Client: The target is a DUF3024 domain-containing protein from Xanthomonadaceae, and the binder is a nanobody.

Target sequence: MTNFMRNLIHRFRNVVRPRFRIIEVEDDFPEMMESRALYVLSEDGDTWAAAMVCPCGCRTVLHLNLIADQRPCWYLNRQGGGSLTPSVWRRDNCGAHFWFRGGRVYWTPDQPHTLMRDLRLWRG

Starting nanobody: EVQLQESGGGLVQAGGSLRLSCAASGRTGSIYAMGWFRQAPGKEREFVAEIKWYTDNTYYADSVKGRFTISRDNAKNTVYLQMNSLKPEDTAVYYCAAQRFRSSSYGYWGQGTQVTVSS

Folding the sequences together gives this model.
Amino acid sequence: MTNFMRNLIHRFRNVVRPRFRIIEVEDDFPEMMESRALYVLSEDGDTWAAAMVCPCGCRTVLHLNLIADQRPCWYLNRQGGGSLTPSVWRRDNCGAHFWFRGGRVYWTPDQPHTLMRDLRLWRG
Amino acid sequence: EVQLQESGGGLVQAGGSLRLSCAASGRTGSIYAMGWFRQAPGKEREFVAEIKWYTDNTYYADSVKGRFTISRDNAKNTVYLQMNSLKPEDTAVYYCAAQRFRSSSYGYWGQGTQVTVSS
Repeated sequence: MTNFMRNLIHRFRNVVRPRFRIIEVEDDFPEMMESRALYVLSEDGDTWAAAMVCPCGCRTVLHLNLIADQRPCWYLNRQGGGSLTPSVWRRDNCGAHFWFRGGRVYWTPDQPHTLMRDLRLWRG
Repeated sequence: EVQLQESGGGLVQAGGSLRLSCAASGRTGSIYAMGWFRQAPGKEREFVAEIKWYTDNTYYADSVKGRFTISRDNAKNTVYLQMNSLKPEDTAVYYCAAQRFRSSSYGYWGQGTQVTVSS
């Protein structure tokens, strides 16, 4: 694969599935949150919650419990830009259902507007 | 530091309803759970309801199951206790309480709000 083709593939992936930043916070989530950020509450090596603006475009904030003594619970792996296991499924809200892997959102097959949602996350 | 302020208490006839509110302020991101407790005159304080902050799992005392509902507002650091089908035995001072994620117990308490249920 040529360098030119590799750069085009990389640019396309960033437009279709923008990369999120993992932002560590100590006291609370910020009042104004960036749309392409996963905020993680951590203190002295402990982490207990994460939050992000929902990637579906509904503009609501979703919260993710990271403490295993409660369900649902997500495991955050910070390697490779970040991943969450299992998927996020907002059944009682906007219905968003996605995987967060490599710092990117991957919509499940049952999402009716997956490509359009990815394009709305693009920021240049 | 977490500070808690209750509101919504008052006098209500048996069978009636009230909604209590508890506003949390300060370092609220570290809250693990918030709960409601009550104390009637001459009795020990008792657990009423609890909500886990980041899962919204709820837990109730047997005496209030089916009548009381605890909830929270995602846009506000506020927890509610909806009390329906109130009985005279529900008369008490109701306290909001918070537990931090590292604590084994509730460490932060409000001043309390009086609920009086008349027959």

What is the site like?

Consultant: It spans strands and loops, with acidic target residues such as D27, E43 and D46, hydrophobic W48 and I67, and polar N65 and Q70. Numbering runs sequentially along each chain, not by an antibody scheme. All structures and outcomes here are predicted, not measured.

Client: Call the best design so far the template. In the first trial, does the binder edit Y32N help or hurt?

Consultant: Neither, by prediction. In CDR1, Y32 rests against target I67 and Q70 and hydrogen-bonds to D69. Asparagine instead bonds to target Q70, while binder N57 loses its own bond there. The template keeps Y32.

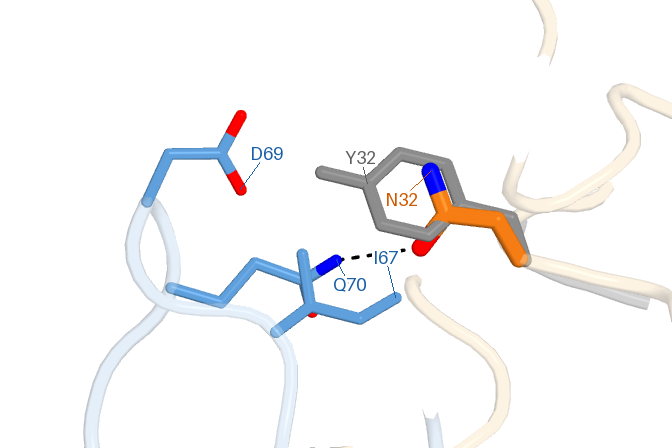
Y32N beside target I67, D69 and Q70, with the old side chain gray, the new one orange and target residues blue. Here and below, any dashes link polar atoms that lie close in one sampled model; only those that persist from model to model count as bonds in the text.

Client: Is T55H+N57D a stronger binder than the template, or a weaker one?

Consultant: A far weaker one, as modelled. In CDR2, T55 sits against target N65, Q70 and R71, while N57 hydrogen-bonds to Q70 and the R71 backbone. The variant has no reliable placement, and neither edit can be blamed alone.

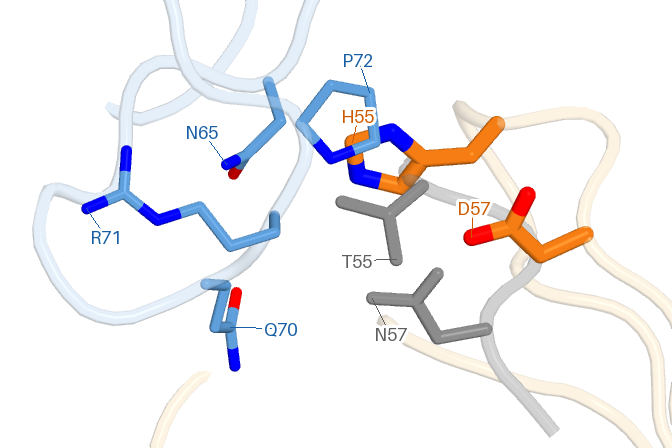
T55H+N57D with target N65, Q70, R71 and P72.

Client: Does T55L favour binding or disfavour it?

Consultant: It disfavours predicted binding. Leucine leaves threonine's partners, touches target W74 and forms a backbone hydrogen bond with target H63. The nanobody shifts, gaining some contacts but losing those from its G29 to target W48 and its Y32 to target I67 and D69. The larger side chain may not fit the original arrangement.

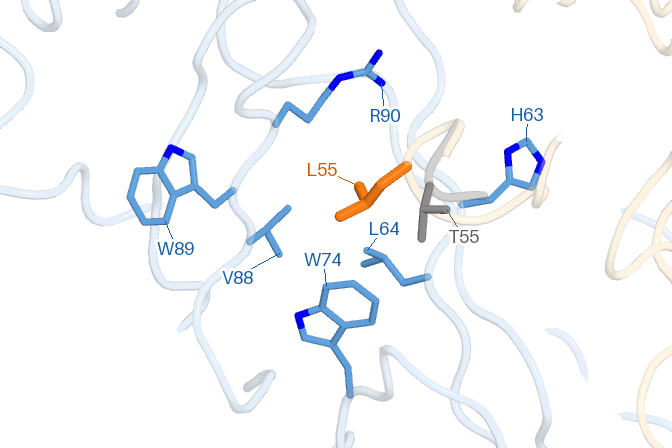
T55L near target H63 and W74, with the old binder laid onto the new pose.

Client: Is T55L+N57F expected to increase affinity?

Consultant: No, a decrease is expected. Leucine now meets target L64, W74, V88 and W89, and phenylalanine trades asparagine's hydrogen bonds for contact with target P72. The pose moves again, and CDR1 loses links to target D28, W48 and I67. The new hydrophobic packing apparently fails to compensate.

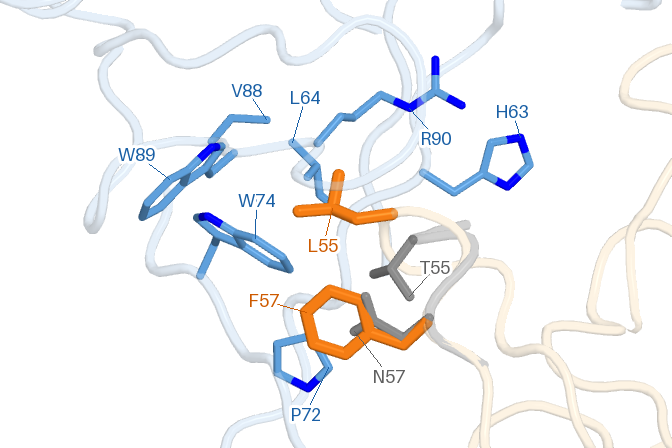
T55L+N57F near target L64, P72, W74 and W89, with the old binder laid onto the new pose.

Client: Briefly, how does G29K+S30V change binding?

Consultant: It sharply erodes predicted binding. The backbone of binder G29 hydrogen-bonds to target D27 and W48, which binder S30 only grazes. No dependable pose emerges. Glycine may allow a close approach that lysine obstructs, though this trial cannot separate the edits.

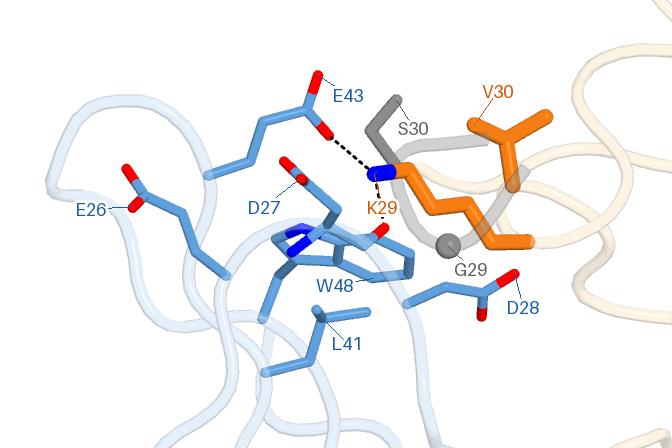
G29K+S30V with target D27, D28 and W48.

Client: Does R102N help or hurt?

Consultant: It hurts badly in the prediction. In CDR3, R102 forms salt bridges with target D44 and D46 and a hydrogen bond to the E43 backbone. The variant cannot be placed with confidence. Short, neutral asparagine probably lacks both the reach and the charge for this acidic patch.

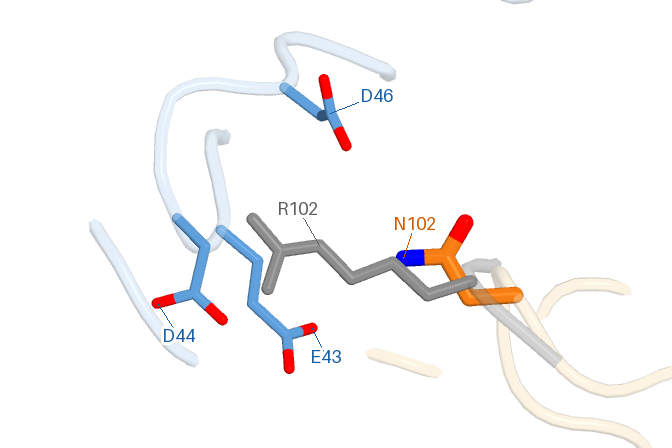
R102N with target E43, D44 and D46.

Client: Which describes F101M, a stronger binder or a weaker one?

Consultant: A weaker one, as computed. F101 in CDR3 lies against target D46 and W48. Methionine keeps W48 and reaches target I67, but elsewhere binder Y32, Y54 and N57 lose contacts with target D69, W48 and Q70, respectively. A rigid ring may brace the interface better than a flexible chain.

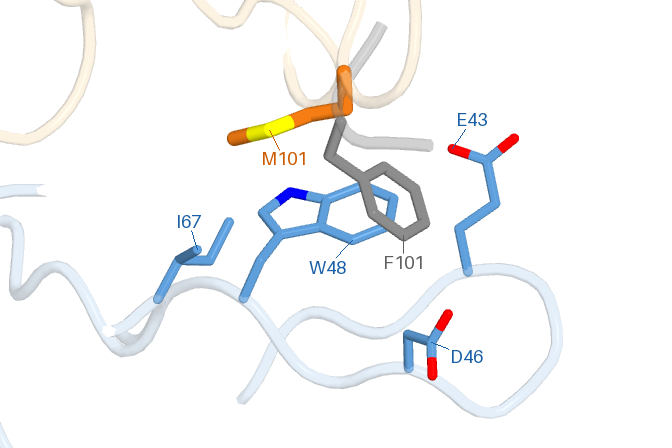
F101M with target D46, W48 and I67.

Client: Does R27Y+N57E favour binding or disfavour it?

Consultant: It strongly disfavours modelled binding. Binder R27 can no longer form its salt bridge with target D27, and an acid replaces the amide that bonds to target Q70 and R71. No trustworthy pose results. Making the binder more negative plausibly suits this acidic site poorly, but each edit's share is unknown.

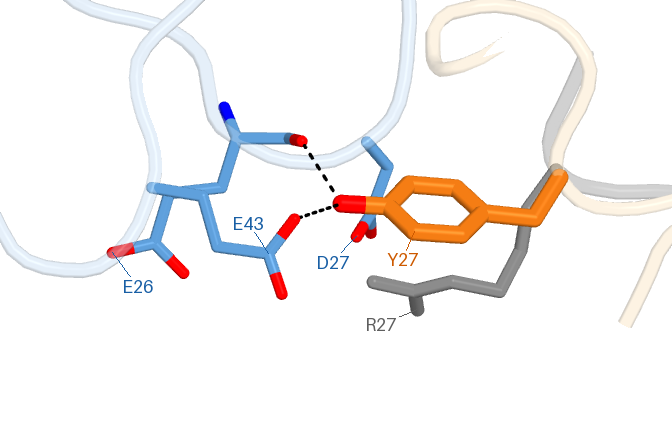
R27Y with target E26, D27 and E43.

Client: Should Y54R+F101L raise affinity?

Consultant: No, a large drop is expected. Y54 in CDR2 nestles among target F29, W48, A49, H63 and N65, and binder F101 also touches W48. The variant's placement is uncertain. Removing both rings may strip away the packing around that tryptophan.

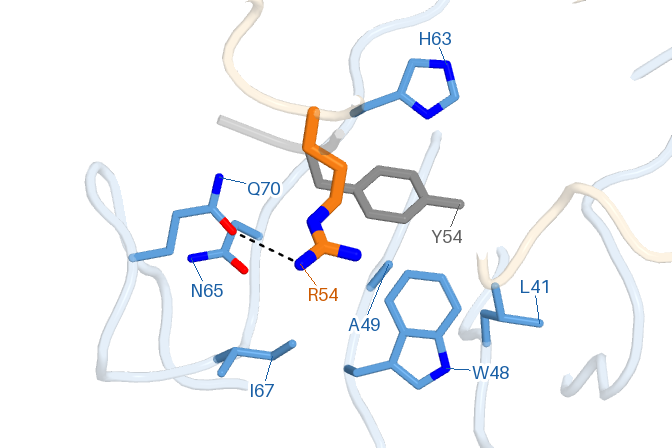
Y54R with target W48, A49, H63 and N65.

Client: What does T55Y do to binding?

Consultant: It severely erodes computed binding. Threonine fits against target N65, Q70 and R71, whereas tyrosine yields no convincing pose. Together with the leucine result, this suggests there is little room for bulk here.

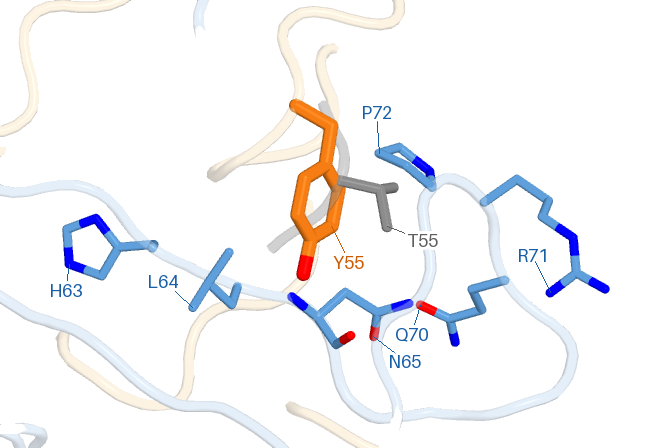
T55Y with target H63, N65, Q70 and R71.

Client: Does S30T+Y54E help or hurt?

Consultant: It is predicted to hurt greatly. Binder S30 makes only glancing contact, while Y54 packs broadly around target W48 and H63. The variant has no settled pose. Swapping that ring for a charge is the likelier cause, but the trial does not isolate it.

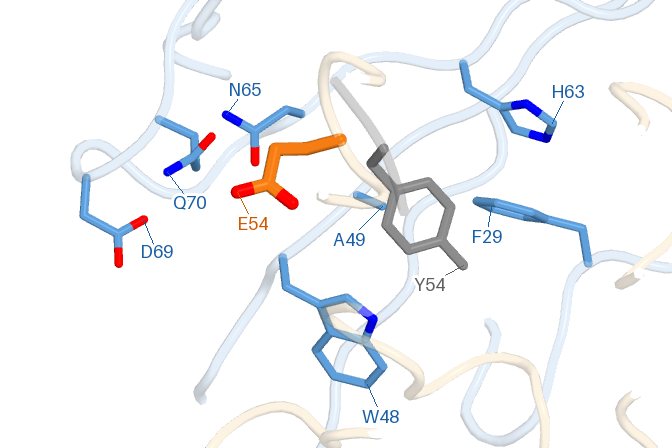
Y54E near target F29, W48 and H63, with the variant laid onto the earlier design's pose.

Client: Is K52Y a stronger binder than the template, or a weaker one?

Consultant: A stronger one, by prediction, and it becomes the template. Both lysine and tyrosine at this CDR2 position lie against target Q70. The difference appears at binder Y32, which gives up its bond to target D69, packs against N65, and hydrogen-bonds to N65 and the I67 backbone. The new ring may act indirectly, by seating Y32 better.

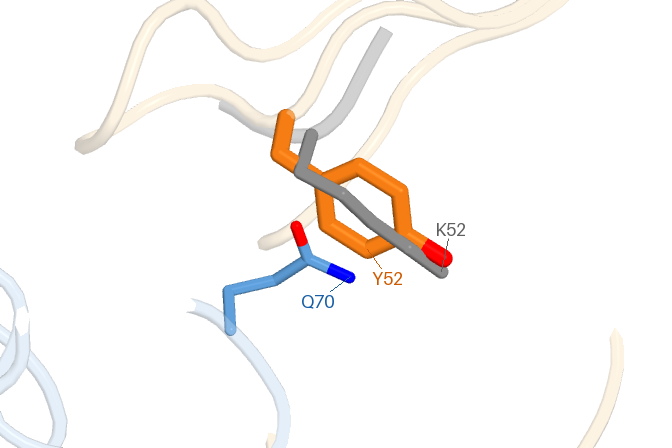
K52Y with target Q70.

Client: Does G29N+F101W favour binding or disfavour it?

Consultant: It heavily disfavours predicted binding. In the template, G29 bonds to target D27 and W48, and F101 touches target E43, D46 and W48. Both edits add bulk near W48, so crowding is plausible, but there is no reliable pose to confirm it.

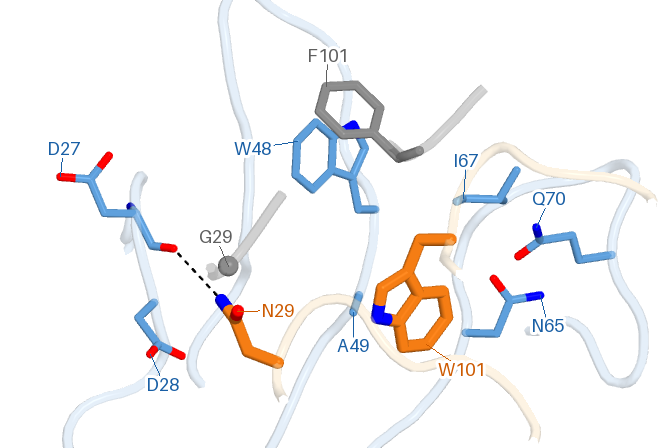
G29N+F101W with target D27, D28, W48 and I67.

Client: On this template, is Y32N expected to increase affinity?

Consultant: No, a large decrease is expected. Tyrosine here engages target N65, I67 and Q70, while asparagine merely brushes I67. The same edit is neutral on the starting design, so K52Y seems to make Y32 more valuable. A position's tolerance can depend on the residues around it.

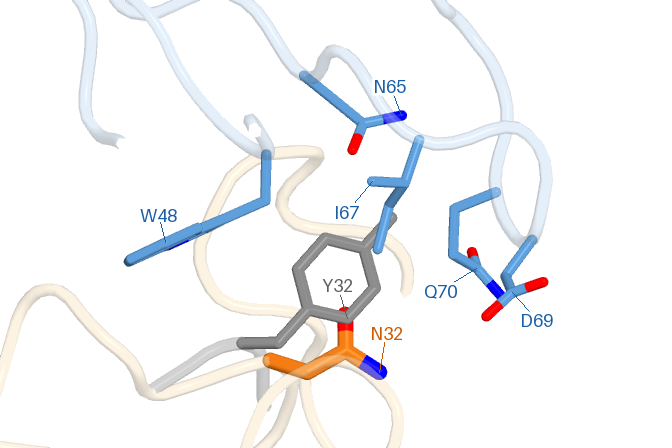
Y32N with target N65, I67 and Q70.

Client: How does D56G+Q99K change binding?

Consultant: It boosts predicted binding, and both edits join the template. Neither position 56 in CDR2 nor 99 in CDR3 touches the target steadily, before or after, and binder T28 loses its hydrogen bond to target D28. The contacts therefore do not explain the gain. A more positive binder may suit the acidic site, but neither edit can take sole credit.

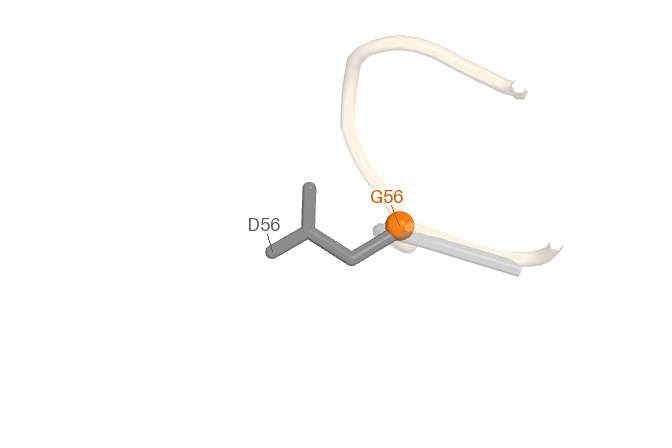
D56G, with no target residue close enough to be drawn.

Client: Does G29N alone help or hurt?

Consultant: It hurts, as modelled. Asparagine still hydrogen-bonds to target D27 and W48, adds bonds to E26 and D28, and packs against D27, D28 and L41. Those extra contacts do not account for a loss. Perhaps the loop prefers a backbone shape that glycine adopts more easily.

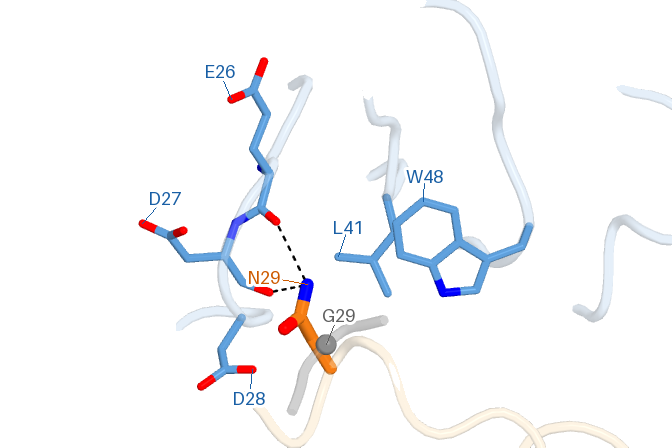
G29N with target E26, D27, D28, L41 and W48.

Client: Which design is best overall?

Consultant: K52Y+D56G+Q99K. It is predicted to bind far better than the start, with moderate confidence in its interface.

Final sequence: EVQLQESGGGLVQAGGSLRLSCAASGRTGSIYAMGWFRQAPGKEREFVAEIYWYTGNTYYADSVKGRFTISRDNAKNTVYLQMNSLKPEDTAVYYCAAKRFRSSSYGYWGQGTQVTVSS

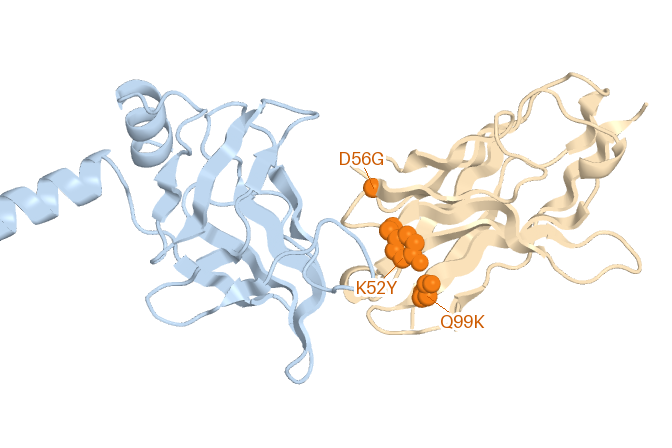
The whole final complex, with the target pale blue, the binder pale orange and side chains that differ from the start as orange spheres.

Client: What does this target want from a binder?

Consultant: The predictions favour aromatic packing flanked by positive charge. Binder Y54 and F101 lie against target W48, while binder Y32 and Y52 together cover target N65, I67 and Q70. In the final design, binder R27 and R100 pair with target E43, and binder R102 with target D46. Of these arginines, only R102 is tested alone.

They also favour glycine at binder position 29, compact threonine at 55, hydrogen-bonding asparagine at 57, and G56 with K99, although the evidence for 54, 56, 57 and 99 comes only from paired edits. They argue against bulk at 29 or 55, replacing the interface rings, and making the binder more negative, and they show that added contacts need not improve modelled binding.